# Fitting a helical minibinder to a PKD domain containing protein

A protein surface that mixes charged and nonpolar side chains poses a chemical problem: a binder must cover the greasy parts without stranding charges away from water. This site, formed by strands and loops of a PKD domain containing protein from Pseudomonadota, is such a surface. All structures and outcomes here are computed predictions, plausible but untested by experiment.

Target sequence: MFRALGGGLIVNQGRKNVQSKIRRGIYRHYKGKRYEVLDVARHSESEEWLVVYRALYGDYGLWVRPVTLFLEPVATPEGEVPRFALEKAF

Starting minibinder, 89 residues: SEEEENEEEAEDILEIVAIFLNELEAAEQEGDFTHARGHLQYTEHLIRLLKEQMKKISSSSSNYRKLRRYLARLEKYREMYNSYLAQNQ

Predicted complex (target, then binder):
């Protein structure tokens, strides 16, 4: 049984459906740093979909973030912007 | 067309690899191995990405030749980082 529905993807969607909304490629975070989205993964306990991505700076570390939070817009003084904007799809 | 899309993808990949290679070169020149393991991991990722892209475009394409040259540079850094990590941790 799922526990949450949001404005994004839900736990019962298939991998291909999620991948159509989270393209692999290079994204720019709204604060300016770049990341590469490598794939999506399913959390083994919650069954929530996560974006797997890598920082393109510093230690080039891997990160995960729920798909809904990855897609969530950010409020700035100049208006709403994507938290992660796709720059180059692979 | 599929051919045009593959060439555009190659150009996008070339840009990302060029930026990364500049970072590796700077780190090497400064003797800065703080991020060696992460640099190695991304180098290996880019090697795989370049090889897959080279399968999609003609070997006579100028982009193919650029990918091949960048691949050689990435392989040099992979060897360098593997040697460093084997000796140091």
């Amino acid at each position: 049984m799922f526990r949450a529905l949001g404005g994004g993807l839900i736990v019962n969607q298939g991998r291909k459906n999620v991948q159509s909304k989270i393209r692999r490629g290079i994204y720019r975070h709204y604060k300016g740093k770049r990341y590469e989205v490598l794939d999506v993964a399913r959390h083994s306990e919650s069954e929530e979909w996560l974006v797997v991505y890598r920082a393109l700076y510093g230690d080039y570390g891997l990160w995960v973030r729920p798909v809904t939070l990855f897609l969530e817009p950010v409020a700035t003084p100049e208006g709403e912007v994507p938290r992660f904007a796709l720059e180059k799809a692979f | 067309s599929e051919e045009e899309e593959n060439e555009e993808e190659a150009e996008d990949i070339l840009e990302i690899v060029a930026i990364f290679l500049n970072e590796l070169e700077a780190a090497e020149q400064e003797g800065d191995f703080t991020h060696a393991r992460g640099h190695l991991q991304y180098t290996e990722h880019l090697i795989r990405l370049l090889k897959e892209q080279m399968k999609k475009i003609s070997s006579s394409s100028s982009n193919y030749r650029k990918l091949r040259r960048y691949l050689a540079r990435l392989e040099k850094y992979r060897e360098m980082y593997n040697s460093y990590l084997a000796q140091n941790q």

The target offers nonpolar I26, L56 and F90 and aromatic Y60 among charged residues such as R34, E36, R54, D59 and K88. The binder meets them with two helices and a loop. Below, target residues are always labelled as such, and the rest belong to the binder. Each mutant is made from and compared with the current lead, initially the starting design.

## Beside the target's tyrosine loop

The G38L mutant is predicted to bind the target about as well as the current lead. Glycine 38, in helix 2, only grazes target D59 and Y60, whereas leucine rests against target D59. Helix 1 contacts also shift, with some new packing but no salt bridge from D12 to target K88. The substitution is not kept.

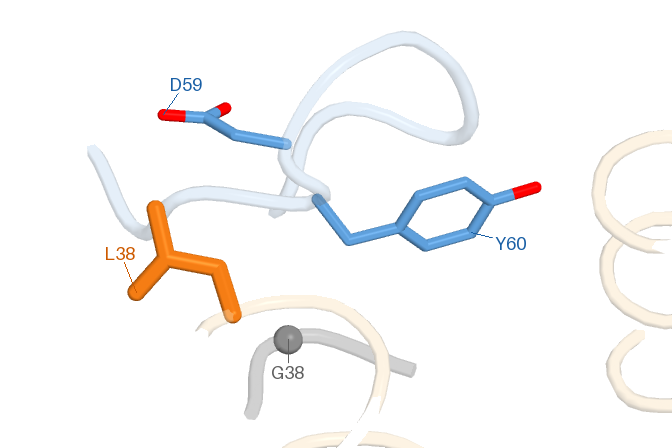
G38L near target D59 and Y60, with the old side chain gray, the new one orange and target residues blue. These views use one predicted model apiece and draw its polar contacts as dashes; only those that persist from model to model count as bonds in the text.

Following E23V, the binder is expected to hold the target about as tightly as before. This helix 1 glutamate lies against target Y60 and hydrogen bonds to it, while valine hardly reaches it. The bond therefore seems dispensable, though E23 stays.

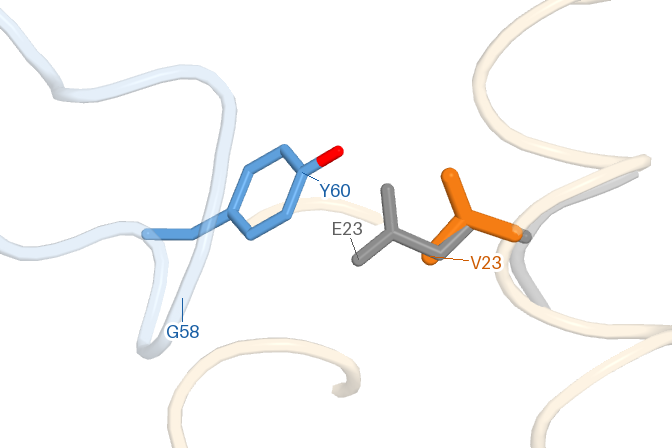
E23V beside target G58 and Y60.

## Along helix 1

Taken alone, I13V may well leave predicted binding about the same. Valine is one carbon smaller but still meets target F90, so that carbon apparently adds little. The current lead is unchanged.

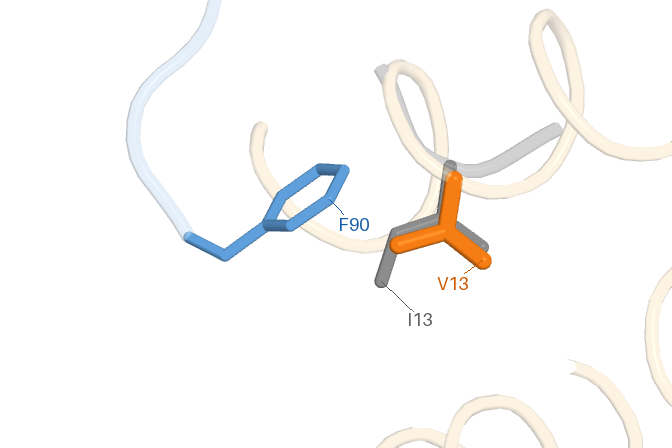
I13V beside target F90.

The E9A mutant also binds about as well in the model. Glutamate only brushes target F90, and alanine makes no lasting contact, so there seems little to lose. E9 is retained.

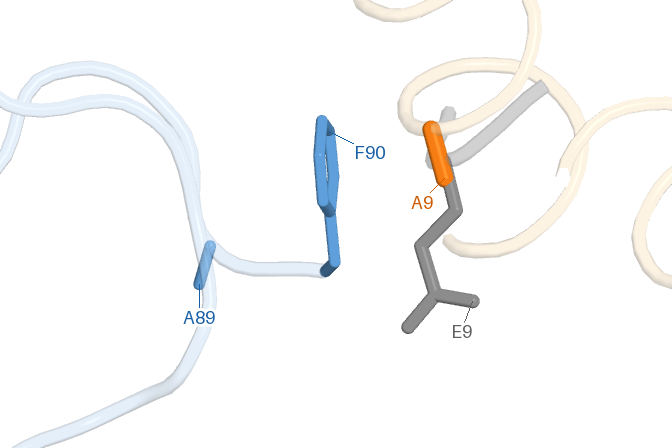
E9A near target A89 and F90.

Following I19L, the binder is predicted to bind less tightly. Isoleucine makes only glancing contact with target R34, yet with leucine the binder cannot be placed reliably. That faint contact does not explain the loss, and I19 stays.

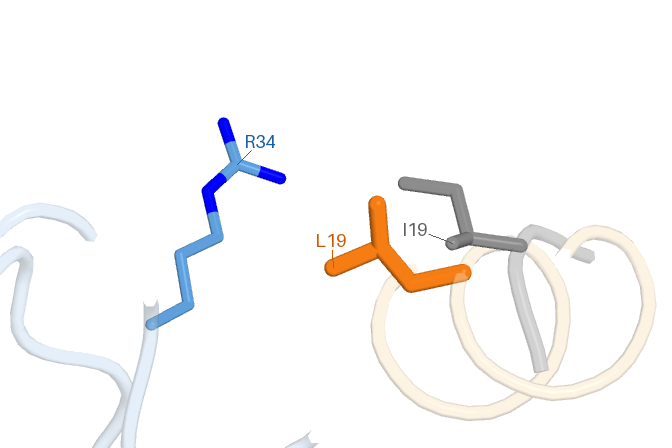
I19L near target R34.

## Around target Y60

On its own, Y42L may well bind far less tightly, according to the model. This helix 2 tyrosine lies against target R54, L56 and Y60 and hydrogen bonds to target E36. The leucine mutant has no dependable binding position and is dropped, which suggests that a smaller nonpolar group cannot replace the broad ring and its hydroxyl.

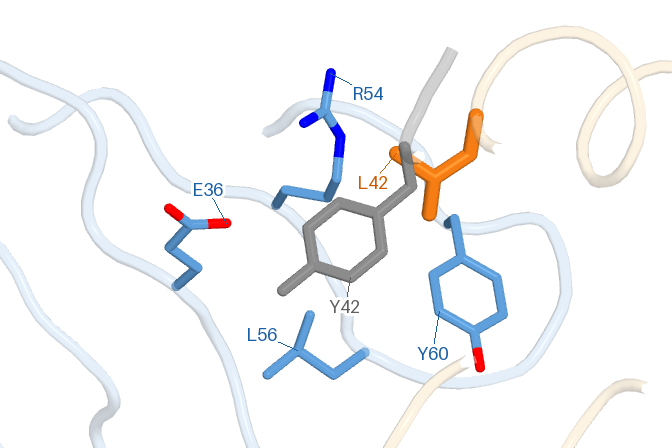
Y42L among target E36, R54, L56 and Y60.

The E23Q mutant is predicted to bind about as well as the current lead. Glutamine removes the charge while preserving both the hydrogen bond and the packing with target Y60. As with valine, the charge appears unimportant, and the substitution is not adopted.

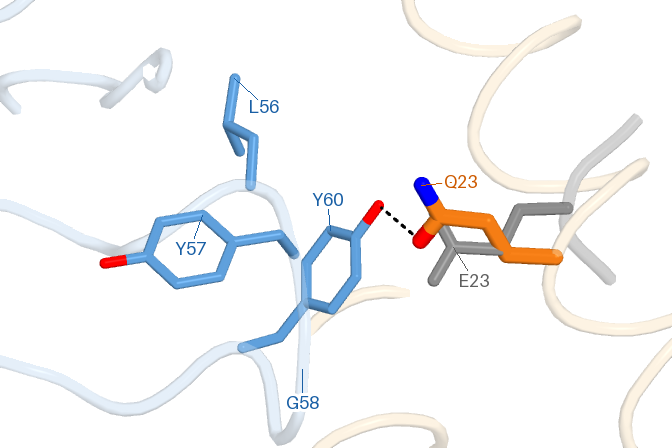
E23Q with target L56, Y57, G58 and Y60.

Following Y42K, computed binding is far weaker. Lysine could in principle pair with target E36, but no reliable complex emerges. Both replacements remove the aromatic ring and hydroxyl, the likely common cause, so Y42 remains.

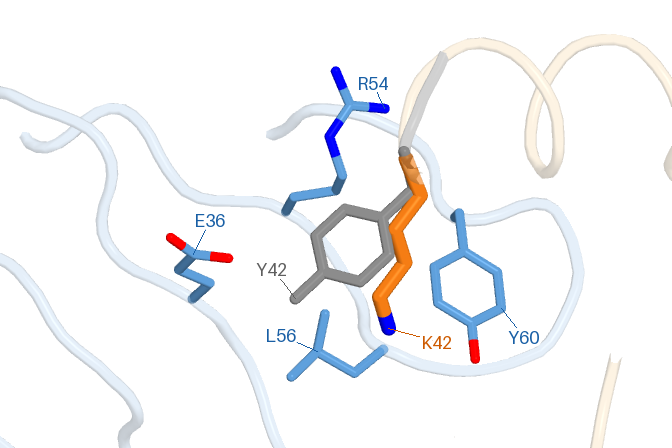
Y42K laid onto the earlier design's pose, with target E36, R54, L56 and Y60.

By itself, F20Y may well weaken predicted binding. Phenylalanine on helix 1 sits against target Y60, and adding a hydroxyl leaves the binder's placement uncertain. The longer rigid side chain may not fit, and F20 is kept.

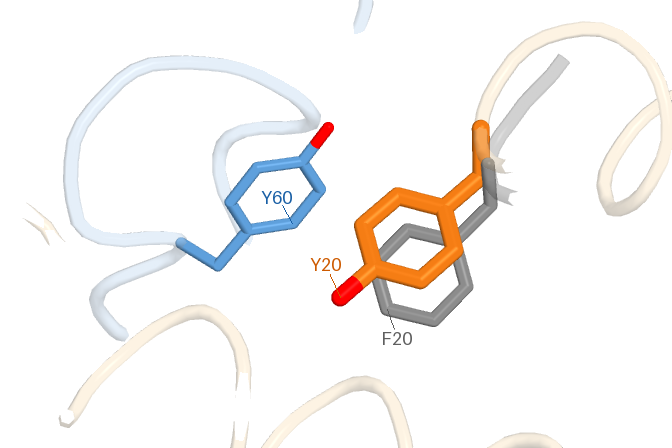
F20Y beside target Y60.

## Helix 1 and the target's strands

The D12L+F20Q mutant is modelled to bind about as well as the current lead. Leucine 12 gives up the salt bridge to target K88 but touches both target K88 and F90. Glutamine 20 stays against target Y60 and adds a hydrogen bond, so a flexible polar group can apparently fit here.

Elsewhere, I19 gains packing, while E15 loses its salt bridge, E23 its hydrogen bond and I13 its contact with target F90. Gains and losses may cancel, and neither substitution is carried forward.

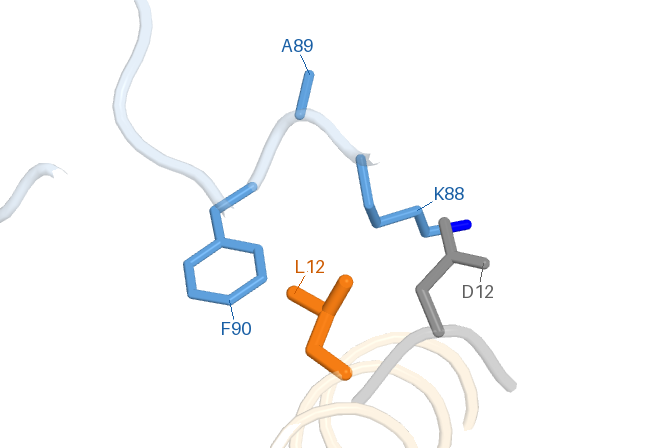
D12L with target K88, A89 and F90.

Following E15A, the binder is predicted to bind more tightly, and this mutant becomes the current lead. Alanine replaces a salt bridge to target K88 with simple packing. D12 also leaves target K88 and takes over from I13 against target F90, while I16 gains target E36 and L56. Exposed salt bridges often contribute little because water competes for the charges, so the smaller residue may let the helix settle into more useful packing.

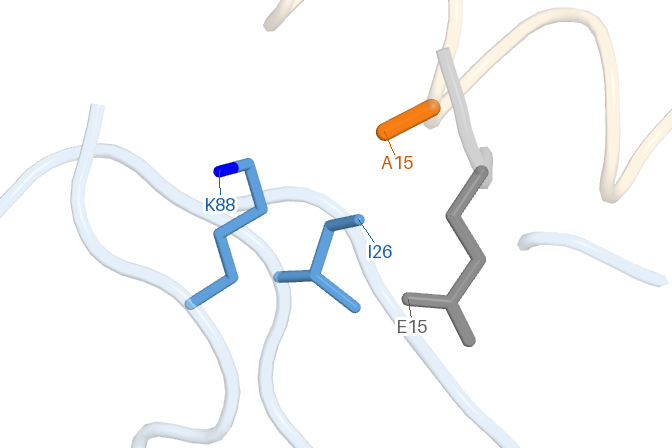
E15A beside target I26 and K88.

Taken together, I16A+E23D may well bind less tightly in the model, and the pair is set aside. Isoleucine 16 spans target I26, E36, L56 and F90, but alanine reaches only the first. Aspartate 23 trades packing against target Y60 for a hydrogen bond, and I19 loses target L56. Reduced nonpolar coverage is a plausible cause, although the two substitutions are not tested separately.

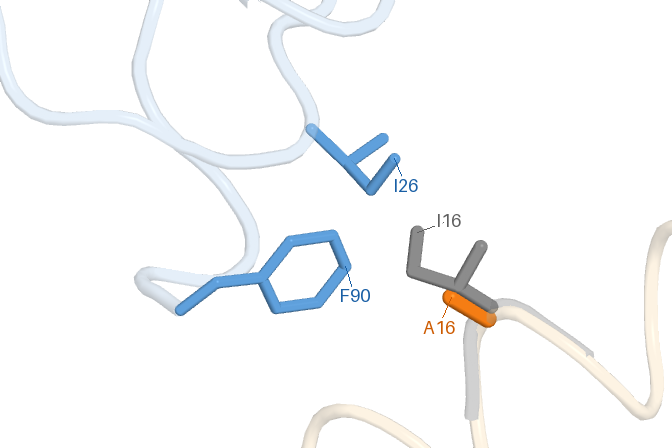
I16A with target I26 and F90, the old binder laid onto the new pose.

## Facing target G58 and D59

The H35K mutant is predicted to bind far worse and is discarded. Histidine in the binder's loop rests against target G58 and D59, while lysine yields no trustworthy placement. A positive charge near an aspartate looks attractive, but the long, flexible chain may suit this loop poorly.

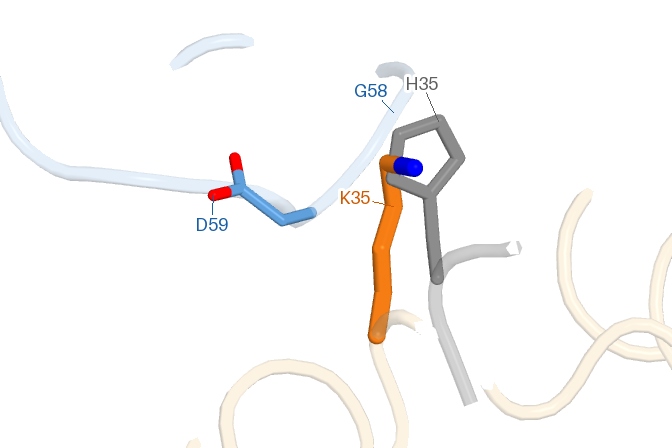
H35K beside target G58 and D59.

Following G38D, the binder is expected to bind more tightly, and the substitution joins E15A in the current lead. Aspartate lies against target D59, which glycine only skims, while E23 loses its packing with target Y60. The contacts do not readily explain the gain: two carboxylates would ordinarily repel, and leucine reaches the same residue without benefit in the starting design.

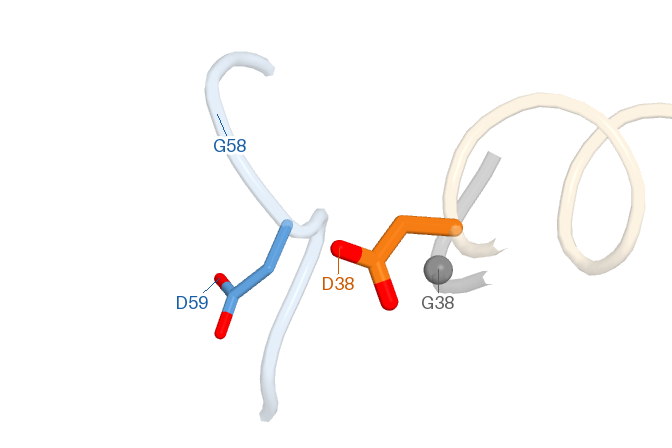
G38D beside target G58 and D59.

## The nonpolar patch and the rim of the site

Taken alone in this new background, I19L may well lower predicted affinity. Isoleucine now contacts target I26, R34 and L56, and leucine keeps only the first two. The side chains are isomers, so branching close to the backbone probably matters, consistent with the earlier I19L result. I19 stays.

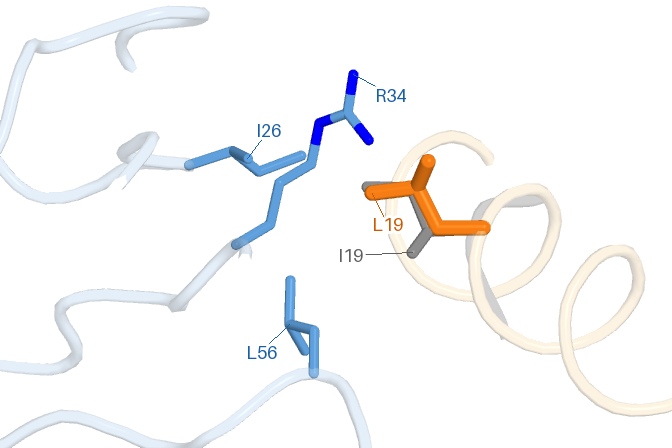
I19L among target I26, R34 and L56.

The D12N+D38N mutant is predicted to bind better and becomes the current lead. Both acids become amides of similar size and keep their partners, target F90 for position 12 and target D59 for position 38. Neutral groups may be easier to hold against an aromatic ring and a carboxylate, but neither substitution can be credited individually.

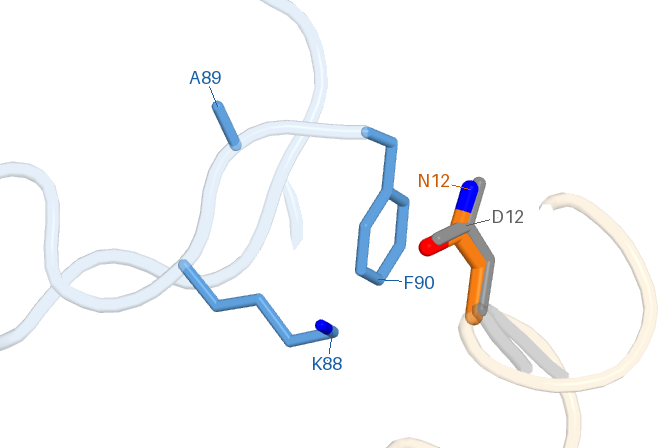
D12N with target K88, A89 and F90.

Following H35N, computed binding is tighter, and the substitution is kept. Where histidine leans on target G58 and D59, asparagine hydrogen bonds to the backbone of target G58. H39 gives up its own bond to that backbone and packs against target Y60. N38 also gains target G58, and E9 forms a salt bridge with target R24. A short amide seems to match this loop better than histidine or lysine does.

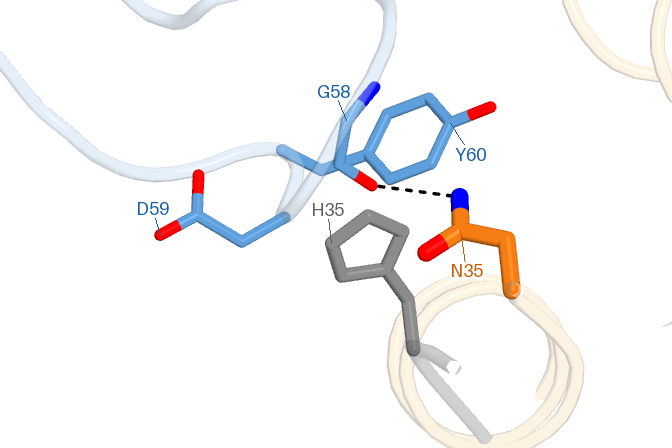
H35N with target G58, D59 and Y60.

## The whole interface

The best design carries D12N+E15A+H35N+G38N. It is predicted to bind far better than the starting design, and its interface is modelled with confidence.

Final sequence: SEEEENEEEAENILAIVAIFLNELEAAEQEGDFTNARNHLQYTEHLIRLLKEQMKKISSSSSNYRKLRRYLARLEKYREMYNSYLAQNQ

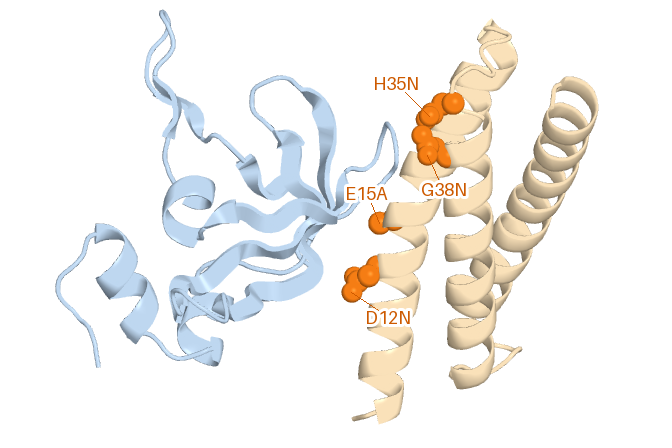
The final complex, with the target pale blue, the binder pale orange and side chains that differ from the start as orange spheres.

The predictions favor a nonpolar and aromatic center. Isoleucines at binder positions 16 and 19 cover target I26 and L56, F20 meets target Y60, and Y42 lies against target R54 and Y60. They disfavor leucine at 19, tyrosine at 20, leucine or lysine at 42, and the combination I16A+E23D. Positions 9, 13 and 23 tolerate the single substitutions tried in the starting design, although E9 later acquires a salt bridge.

Around that center, the predictions favor compact, neutral side chains: alanine at 15 against target K88, asparagine at 35 bonding to the backbone of target G58, and the asparagine pair at 12 and 38 beside target F90 and D59. They argue against answering every target charge with its opposite, since glutamate at 15 and especially lysine at 35 fare worse than smaller, uncharged residues.